Refining a minibinder against a Bacteroides YbjN domain-containing protein

The binder covers a stretch of strands, loops and short helical segments on a YbjN domain-containing protein from an unclassified Bacteroides. This surface mixes hydrophobic side chains with charged groups and exposed backbone, and the 63-residue minibinder lays two helices across it.

Target sequence: MKTRDLVIETLKKVGCQPEVDDKDNICFKYQGESLYVSADNNFKFITIWDPWWIAMDLTDADVETVKEAVNMVNTDLPLAHIIYSIDEENGKLGVHTRCDTVFTDELPQLDDLVKSLMEHFFMAHDRLKQAFAFLKKRKEQPLN

Starting binder: SKMTKEEKEKEYKRLRKKIRKAIDIFEENAPYLGTFGMSKEEVDELQEEFISVLKQLMPFLLQ

Folding the sequences together gives this model.
């Protein structure tokens, strides 16, 4: 089965309801989070992403601390990484998570793999919150 | 025989480093997969390497 079809079928098999959006991306909900997949039958690589799960004003005092927290978390995530983007027109910083992998029927336990990849996005959320809280507390403590 | 906890952690870090490298290559070339940026042979080789490393990493991911 080719890559894009395999993604759709596997998502259905694990209990998701994948749909194709107006940009030809596969989209679905998992535990209240909207996730997207870019997949093409011509190759085995896919990208799963979770856009804009944080949005903050560029003038927010915490922007630099969020960037630092992103860098900390990215050193330990297995297949995913957190990115941020600047929307200059609206003055916003957006935080997103991206996961790149191969997806092919040559892999064992694809159902379990998909579930694990979806959990990476929640792990990314939790780890960023922890890193941010740690950095905020350190910055508020007196120095010598 | 059986790997120690320290040996398992070292193997996980080695595999993670390999797969992160492959992800970086894919991200740099994603718009050009197929013919421009990478040859078909280079894409096939990257995909085969990624599959091999991912199979080894999966027990750590699925634990």
């Amino acid at each position: 089965m080719k890559t894009r079809d395999l993604v759709i079928e596997t998502l259905k098999k694990v209990g998701c309801q994948p749909e194709v959006d107006d940009k030809d991306n596969i989209c679905f909900k998992y535990q209240g989070e909207s996730l997207y997949v870019s997949a093409d039958n011509n190759f085995k690589f896919i990208t799963i992403w979770d856009p804009w799960w944080i949005a903050m004003d560029l003038t927010d005092a915490d922007v630099e601390t969020v960037k630092e927290a992103v860098n900390m978390v990215n050193t330990d995530l297995p297949l995913a990484h957190i990115i941020y983007s600047i929307d200059e027109e609206n003055g916003k910083l957006g935080v997103h998570t991206r996961c790149d992998t191969v997806f092919t029927d040559e892999l064992p336990q694809l159902d379990d793999l998909v579930k694990s990849l979806m959990e990476h996005f929640f792990m990314a959320h939790d780890r960023l919150k922890q890193a941010f809280a740690f950095l905020k507390k350190r910055k508020e403590q007196p120095l010598n | 025989s059986k790997m120690t906890k320290e040996e398992k952690e070292k193997e996980y870090k080695r595999l993670r480093k390999k797969i992160r490298k492959a992800i970086d290559i894919f991200e740099e070339n994603a718009p050009y997969l197929g013919t421009f940026g990478m040859s078909k042979e280079e894409v096939d080789e990257l995909q085969e390497e990624f599959i091999s490393v991912l199979k080894q990493l999966m027990p750590f991911l699925l634990q």

The structures and effects described here are predictions from a model, and none has been checked by experiment. Each round changes the reference, meaning the best design so far, and is compared with it.

Round 1. With E27Q and Q47E, predicted affinity increases. Binder E27 forms a salt bridge with target R98 but lies near the negative D100. Glutamine gives up that bridge and hydrogen-bonds to D100, plausibly relieving repulsion. Binder E47 keeps a bond to the backbone of target K44 and adds contact with V102. Either change could be responsible, and both are carried forward.

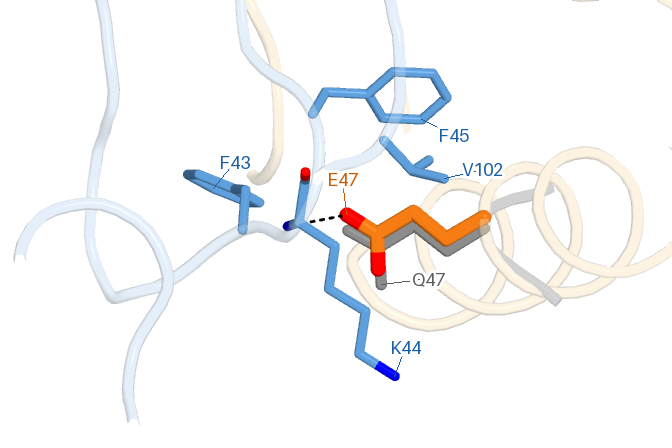
Q47E beside target F43, K44, F45 and V102, with the old side chain gray, the new one orange and target residues blue. Here and below, any dashes link polar atoms that lie close in one sampled model; the description keeps to bonds found in a majority of the models.

Round 2. R16L and M58D make the design far less likely to bind, by the model. Binder R16 hydrogen-bonds to the target backbone from N74 to L77, which a leucine side chain cannot do. Aspartate puts a charge where methionine rests against target P108 and L113. Both may hurt, but the model cannot place this variant reliably.

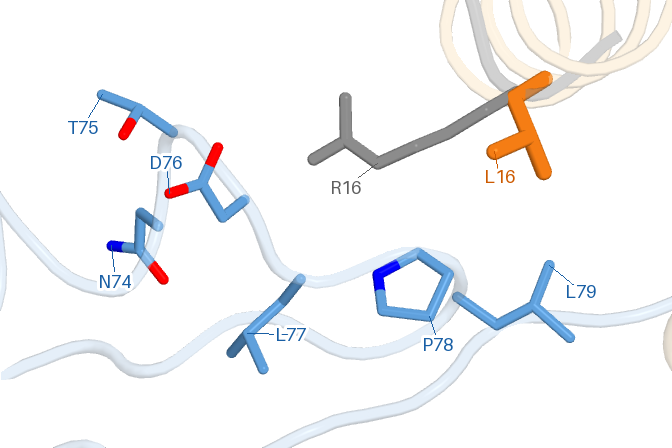
R16L with target residues N74 to L79.

Round 3. L33F and K40E leave predicted affinity about the same. Phenylalanine reaches from the binder's loop to target S38, F43, F45 and I46, where leucine has no consistent contact, while glutamate loses lysine's faint touch on target N42 and F43. Added contact need not mean a better design, and neither change is kept.

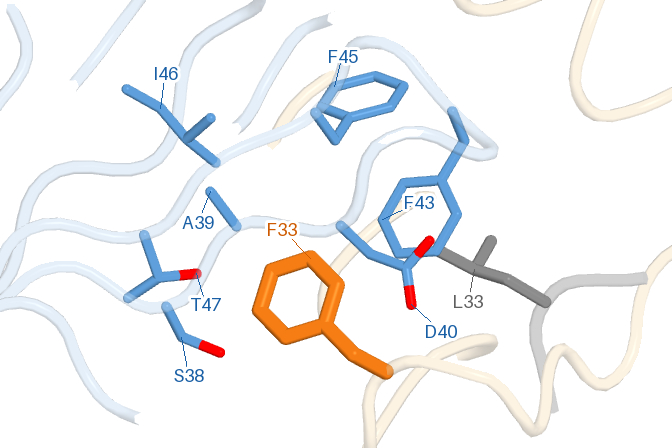
L33F near target S38, F43, F45 and I46, with the old binder overlaid on the new pose.

Round 4. After Y12V and Q27W, predicted affinity decreases. Tryptophan still hydrogen-bonds to target D100 but loses glutamine's packing against it and R98, perhaps because the ring fits poorly. Valine also gives up tyrosine's glancing contact with target P78.

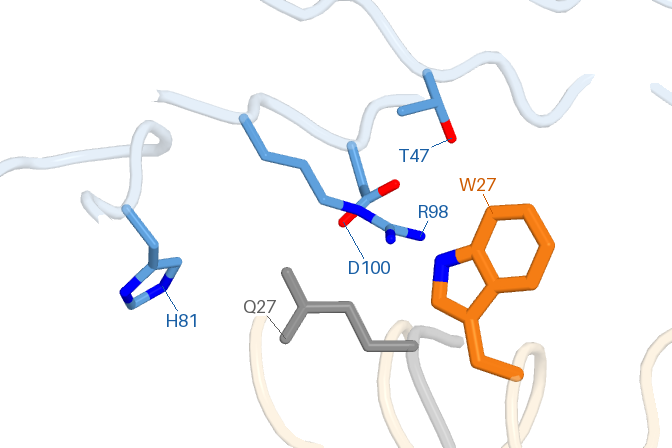
Q27W with target T47, H81, R98 and D100.

Round 5. L54Y and L62F decrease predicted affinity sharply. Both rings touch more of the target than the leucines do: tyrosine adds L79 and L113, and phenylalanine adds L113 and S116. Yet binder R16, I23 and E47 each lose a contact, suggesting that extra bulk disturbs the fit elsewhere.

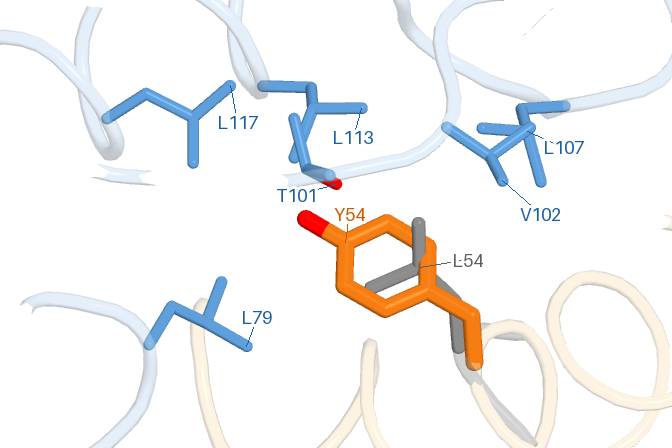
L54Y among target L79, V102, L107 and L113.

Round 6. L54M and L62G bring a large decrease in predicted affinity. Methionine trades target L107 for L79 and L113, and glycine loses leucine's packing against target Q109 and D112. Removing that side chain may loosen the end of the binder's second helix, though the methionine could contribute too.

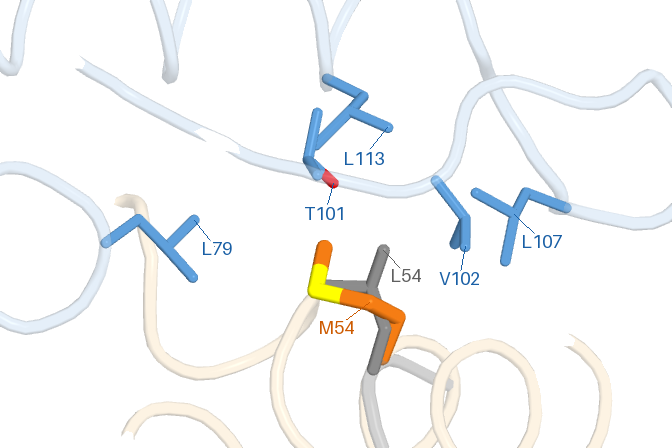
L54M with target L79, T101, V102, L107 and L113.

Round 7. With R16F and L57N, the model finds binding much less likely. Phenylalanine cannot supply arginine's hydrogen bonds, and asparagine replaces a leucine that only grazes target L79. No dependable bound structure emerges, so the new contacts are unknown.

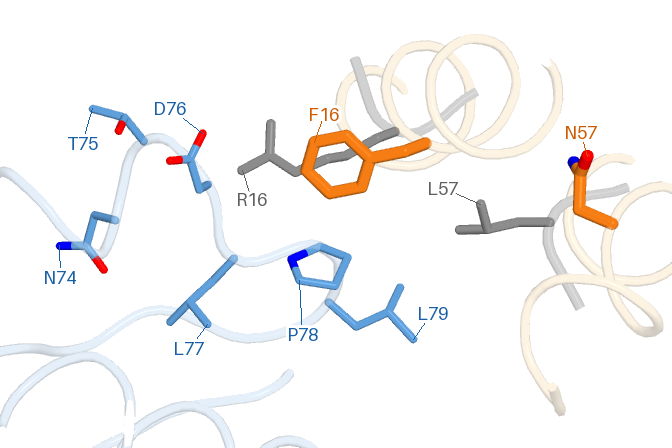
R16F and L57N beside target residues N74 to L79.

Round 8. Pairing R16F with F26N decreases predicted affinity. Binder F16 still touches target P78, but arginine's bonds to the neighboring backbone are gone. Binder N26 keeps contact with target F45 and loses D100. Both losses offer plausible explanations.

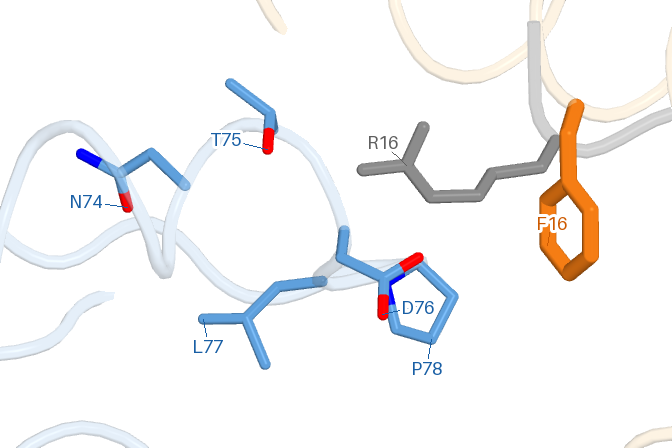
R16F with target residues N74 to P78.

Round 9. R20K and L61T make binding far less likely, by the model. In the reference, binder R20 hydrogen-bonds to target H81 and the backbone of A80, while binder L61 lies against target P78. The shorter replacements may not reach these partners, but the variant's placement is too uncertain to tell.

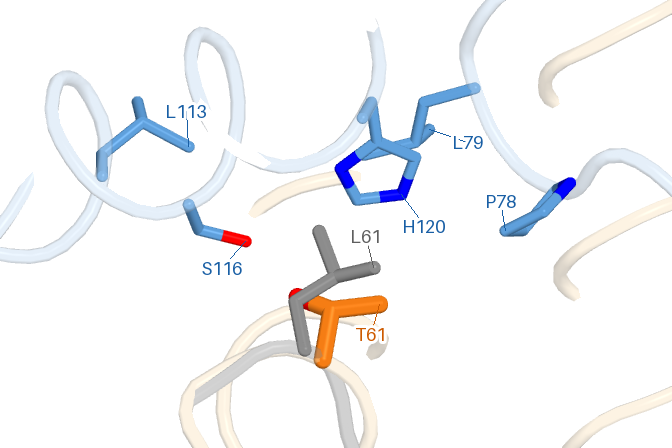
L61T near target P78, L79, L113, S116 and H120.

Round 10. A22L and G37I increase predicted affinity. Neither position makes a consistent target contact before or after, so the effect is presumably indirect, perhaps through the binder's own packing or loop shape. Binder R20 takes over bonds to the backbone of target N74 and L77 from binder R16, and binder L33 gains contact with target S38. Both changes join the reference.

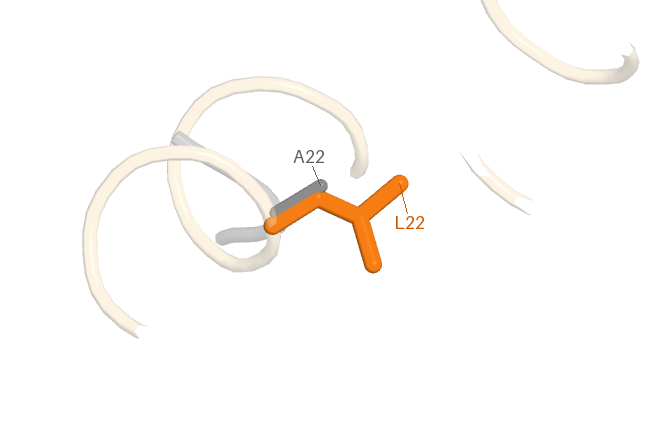
A22L, with no target residue close enough to draw.

Round 11. With L54Q and K55R, predicted affinity decreases from that of the new reference. Glutamine keeps contact with target L107 and adds V102, while arginine bonds to the backbone of target E106, which lysine only brushes. The cost of placing a polar amide among hydrophobic groups may outweigh these gains.

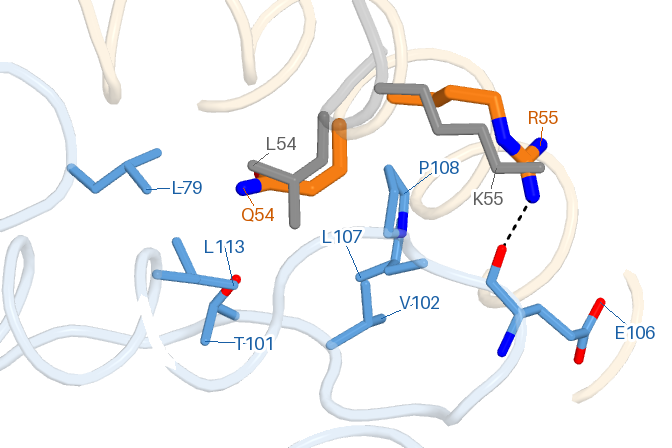
L54Q and K55R near target V102, E106, L107 and P108.

Round 12. I51W and L61K lead to a steep decrease in predicted affinity. Tryptophan meets target E106 and L107 in place of V102 and T104. Lysine meets target H120, losing the P78 contact and the bond from the binder's backbone to target S116. Neither seems to suit the site its predecessor fills.

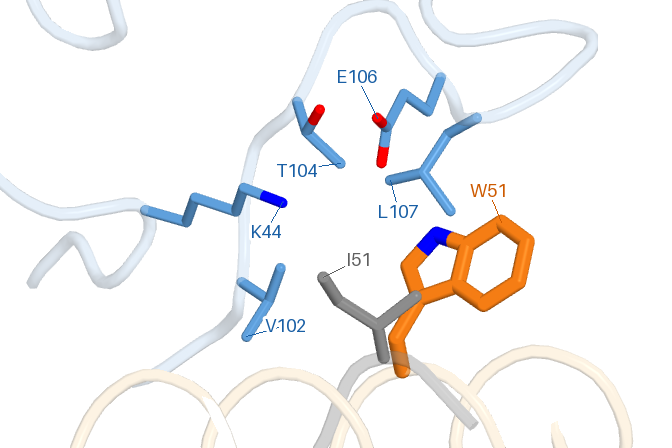
I51W with target V102, T104, E106 and L107.

Round 13. A design carrying L33D and L61N is less likely to bind, by the model. Aspartate loses leucine's contacts with target S38, A39 and F45, and asparagine leaves target P78 and only skims S116. Lost hydrophobic packing is a likely cause.

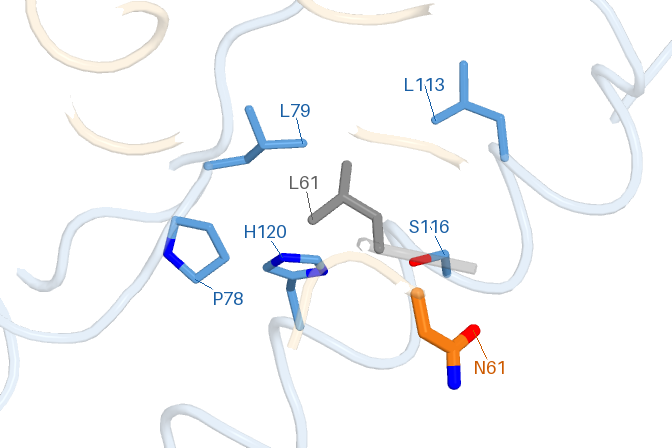
L61N beside target P78, L79, L113, S116 and H120.

Round 14. R20H and L54R greatly decrease predicted affinity. Histidine fails to keep arginine's bonds to the backbone of target N74 and L77. Binder R54 retains target L107 and adds L113, but a charge between these leucines is probably costly.

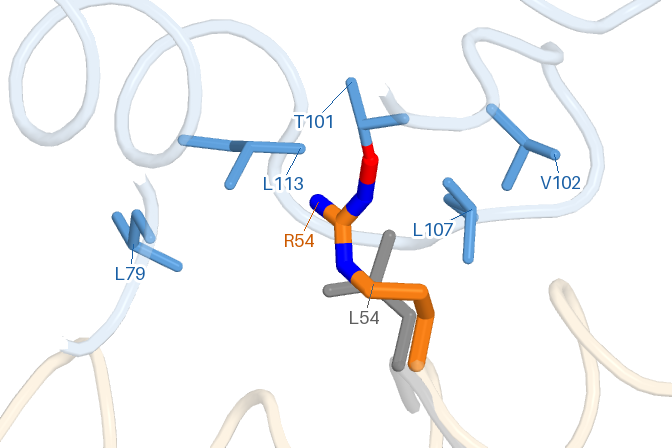
L54R among target L79, V102, L107 and L113.

Round 15. After R20P and I23T, the model rates binding as far less likely. Proline loses the same backbone bonds and may also distort the binder's first helix. Threonine keeps isoleucine's contact with target D100 but no longer reaches the hydrophobic L79.

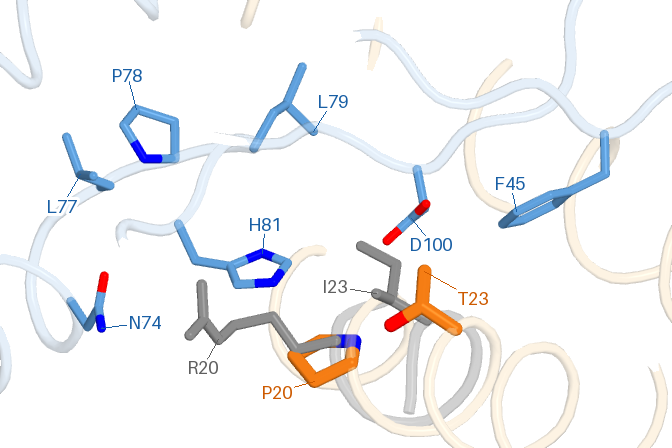
I23T and R20P with target N74, L77, L79, H81 and D100.

Round 16. With E47I and L61Q, predicted affinity decreases markedly. Isoleucine touches target K44 and V102 but loses F45 and the bond to the K44 backbone. Glutamine bonds to target H120 in place of leucine's contacts with P78 and S116, an exchange that appears not to make up for the losses.

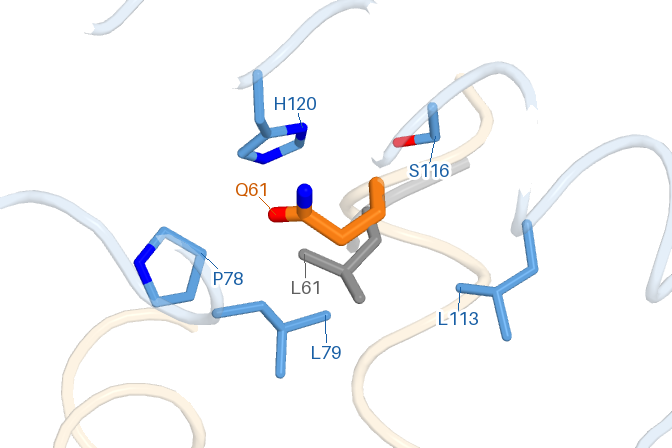
L61Q near target P78, S116 and H120.

Round 17. F36L and L46Y decrease predicted affinity. The smaller leucine loses phenylalanine's contact with target F43, while binder Y46 rests on target F45 as its predecessor does. Binder L33 also loses target S38, hinting that the binder's loop sits less snugly.

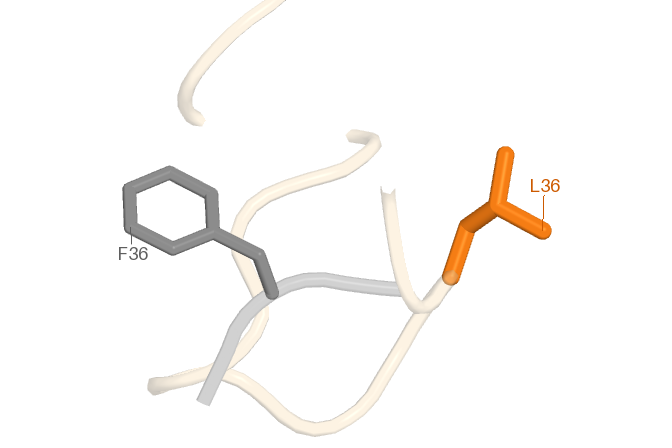
F36L with the old binder overlaid on the new pose and no target residue near enough to draw.

The best design is the reference from round 10, which carries A22L, E27Q, G37I and Q47E. Its predicted affinity is far higher than that of the starting binder, and the model is confident of its interface.

Final binder: SKMTKEEKEKEYKRLRKKIRKLIDIFQENAPYLGTFIMSKEEVDELEEEFISVLKQLMPFLLQ

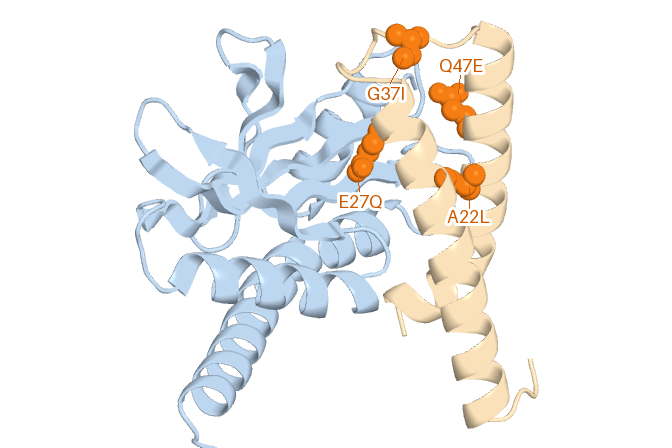
The whole final complex, with the target pale blue, the binder pale orange and side chains that differ from the start as orange spheres.

Because changes come in pairs, the preferences of single positions are inferences. On the binder's first helix, the predictions favor R16 and R20 as hydrogen-bond donors to the target backbone around N74 to L77, with R16 also pairing with target D76. They favor a neutral, polar Q27 beside target H81, R98 and D100. Hydrophobic binder residues lie alongside, with I19 and I23 on target L79, and binder F26 on target F45.

In the binder's loop and second helix, the predictions favor mostly hydrophobic coverage. Binder L33, F36, L46 and F50 cover the patch around target F43 and F45, next to the bond from binder E47 to target K44. Binder I51, L54, M58, L61 and L62 continue across target V102, L107, L113, P78 and Q109. Away from direct contact, binder L22 and I37 are favored as a pair. The predictions argue against replacing either arginine, putting polar or charged groups at binder positions 54, 58 and 61, or adding large rings at 51, 54 and 62 merely to gain contacts.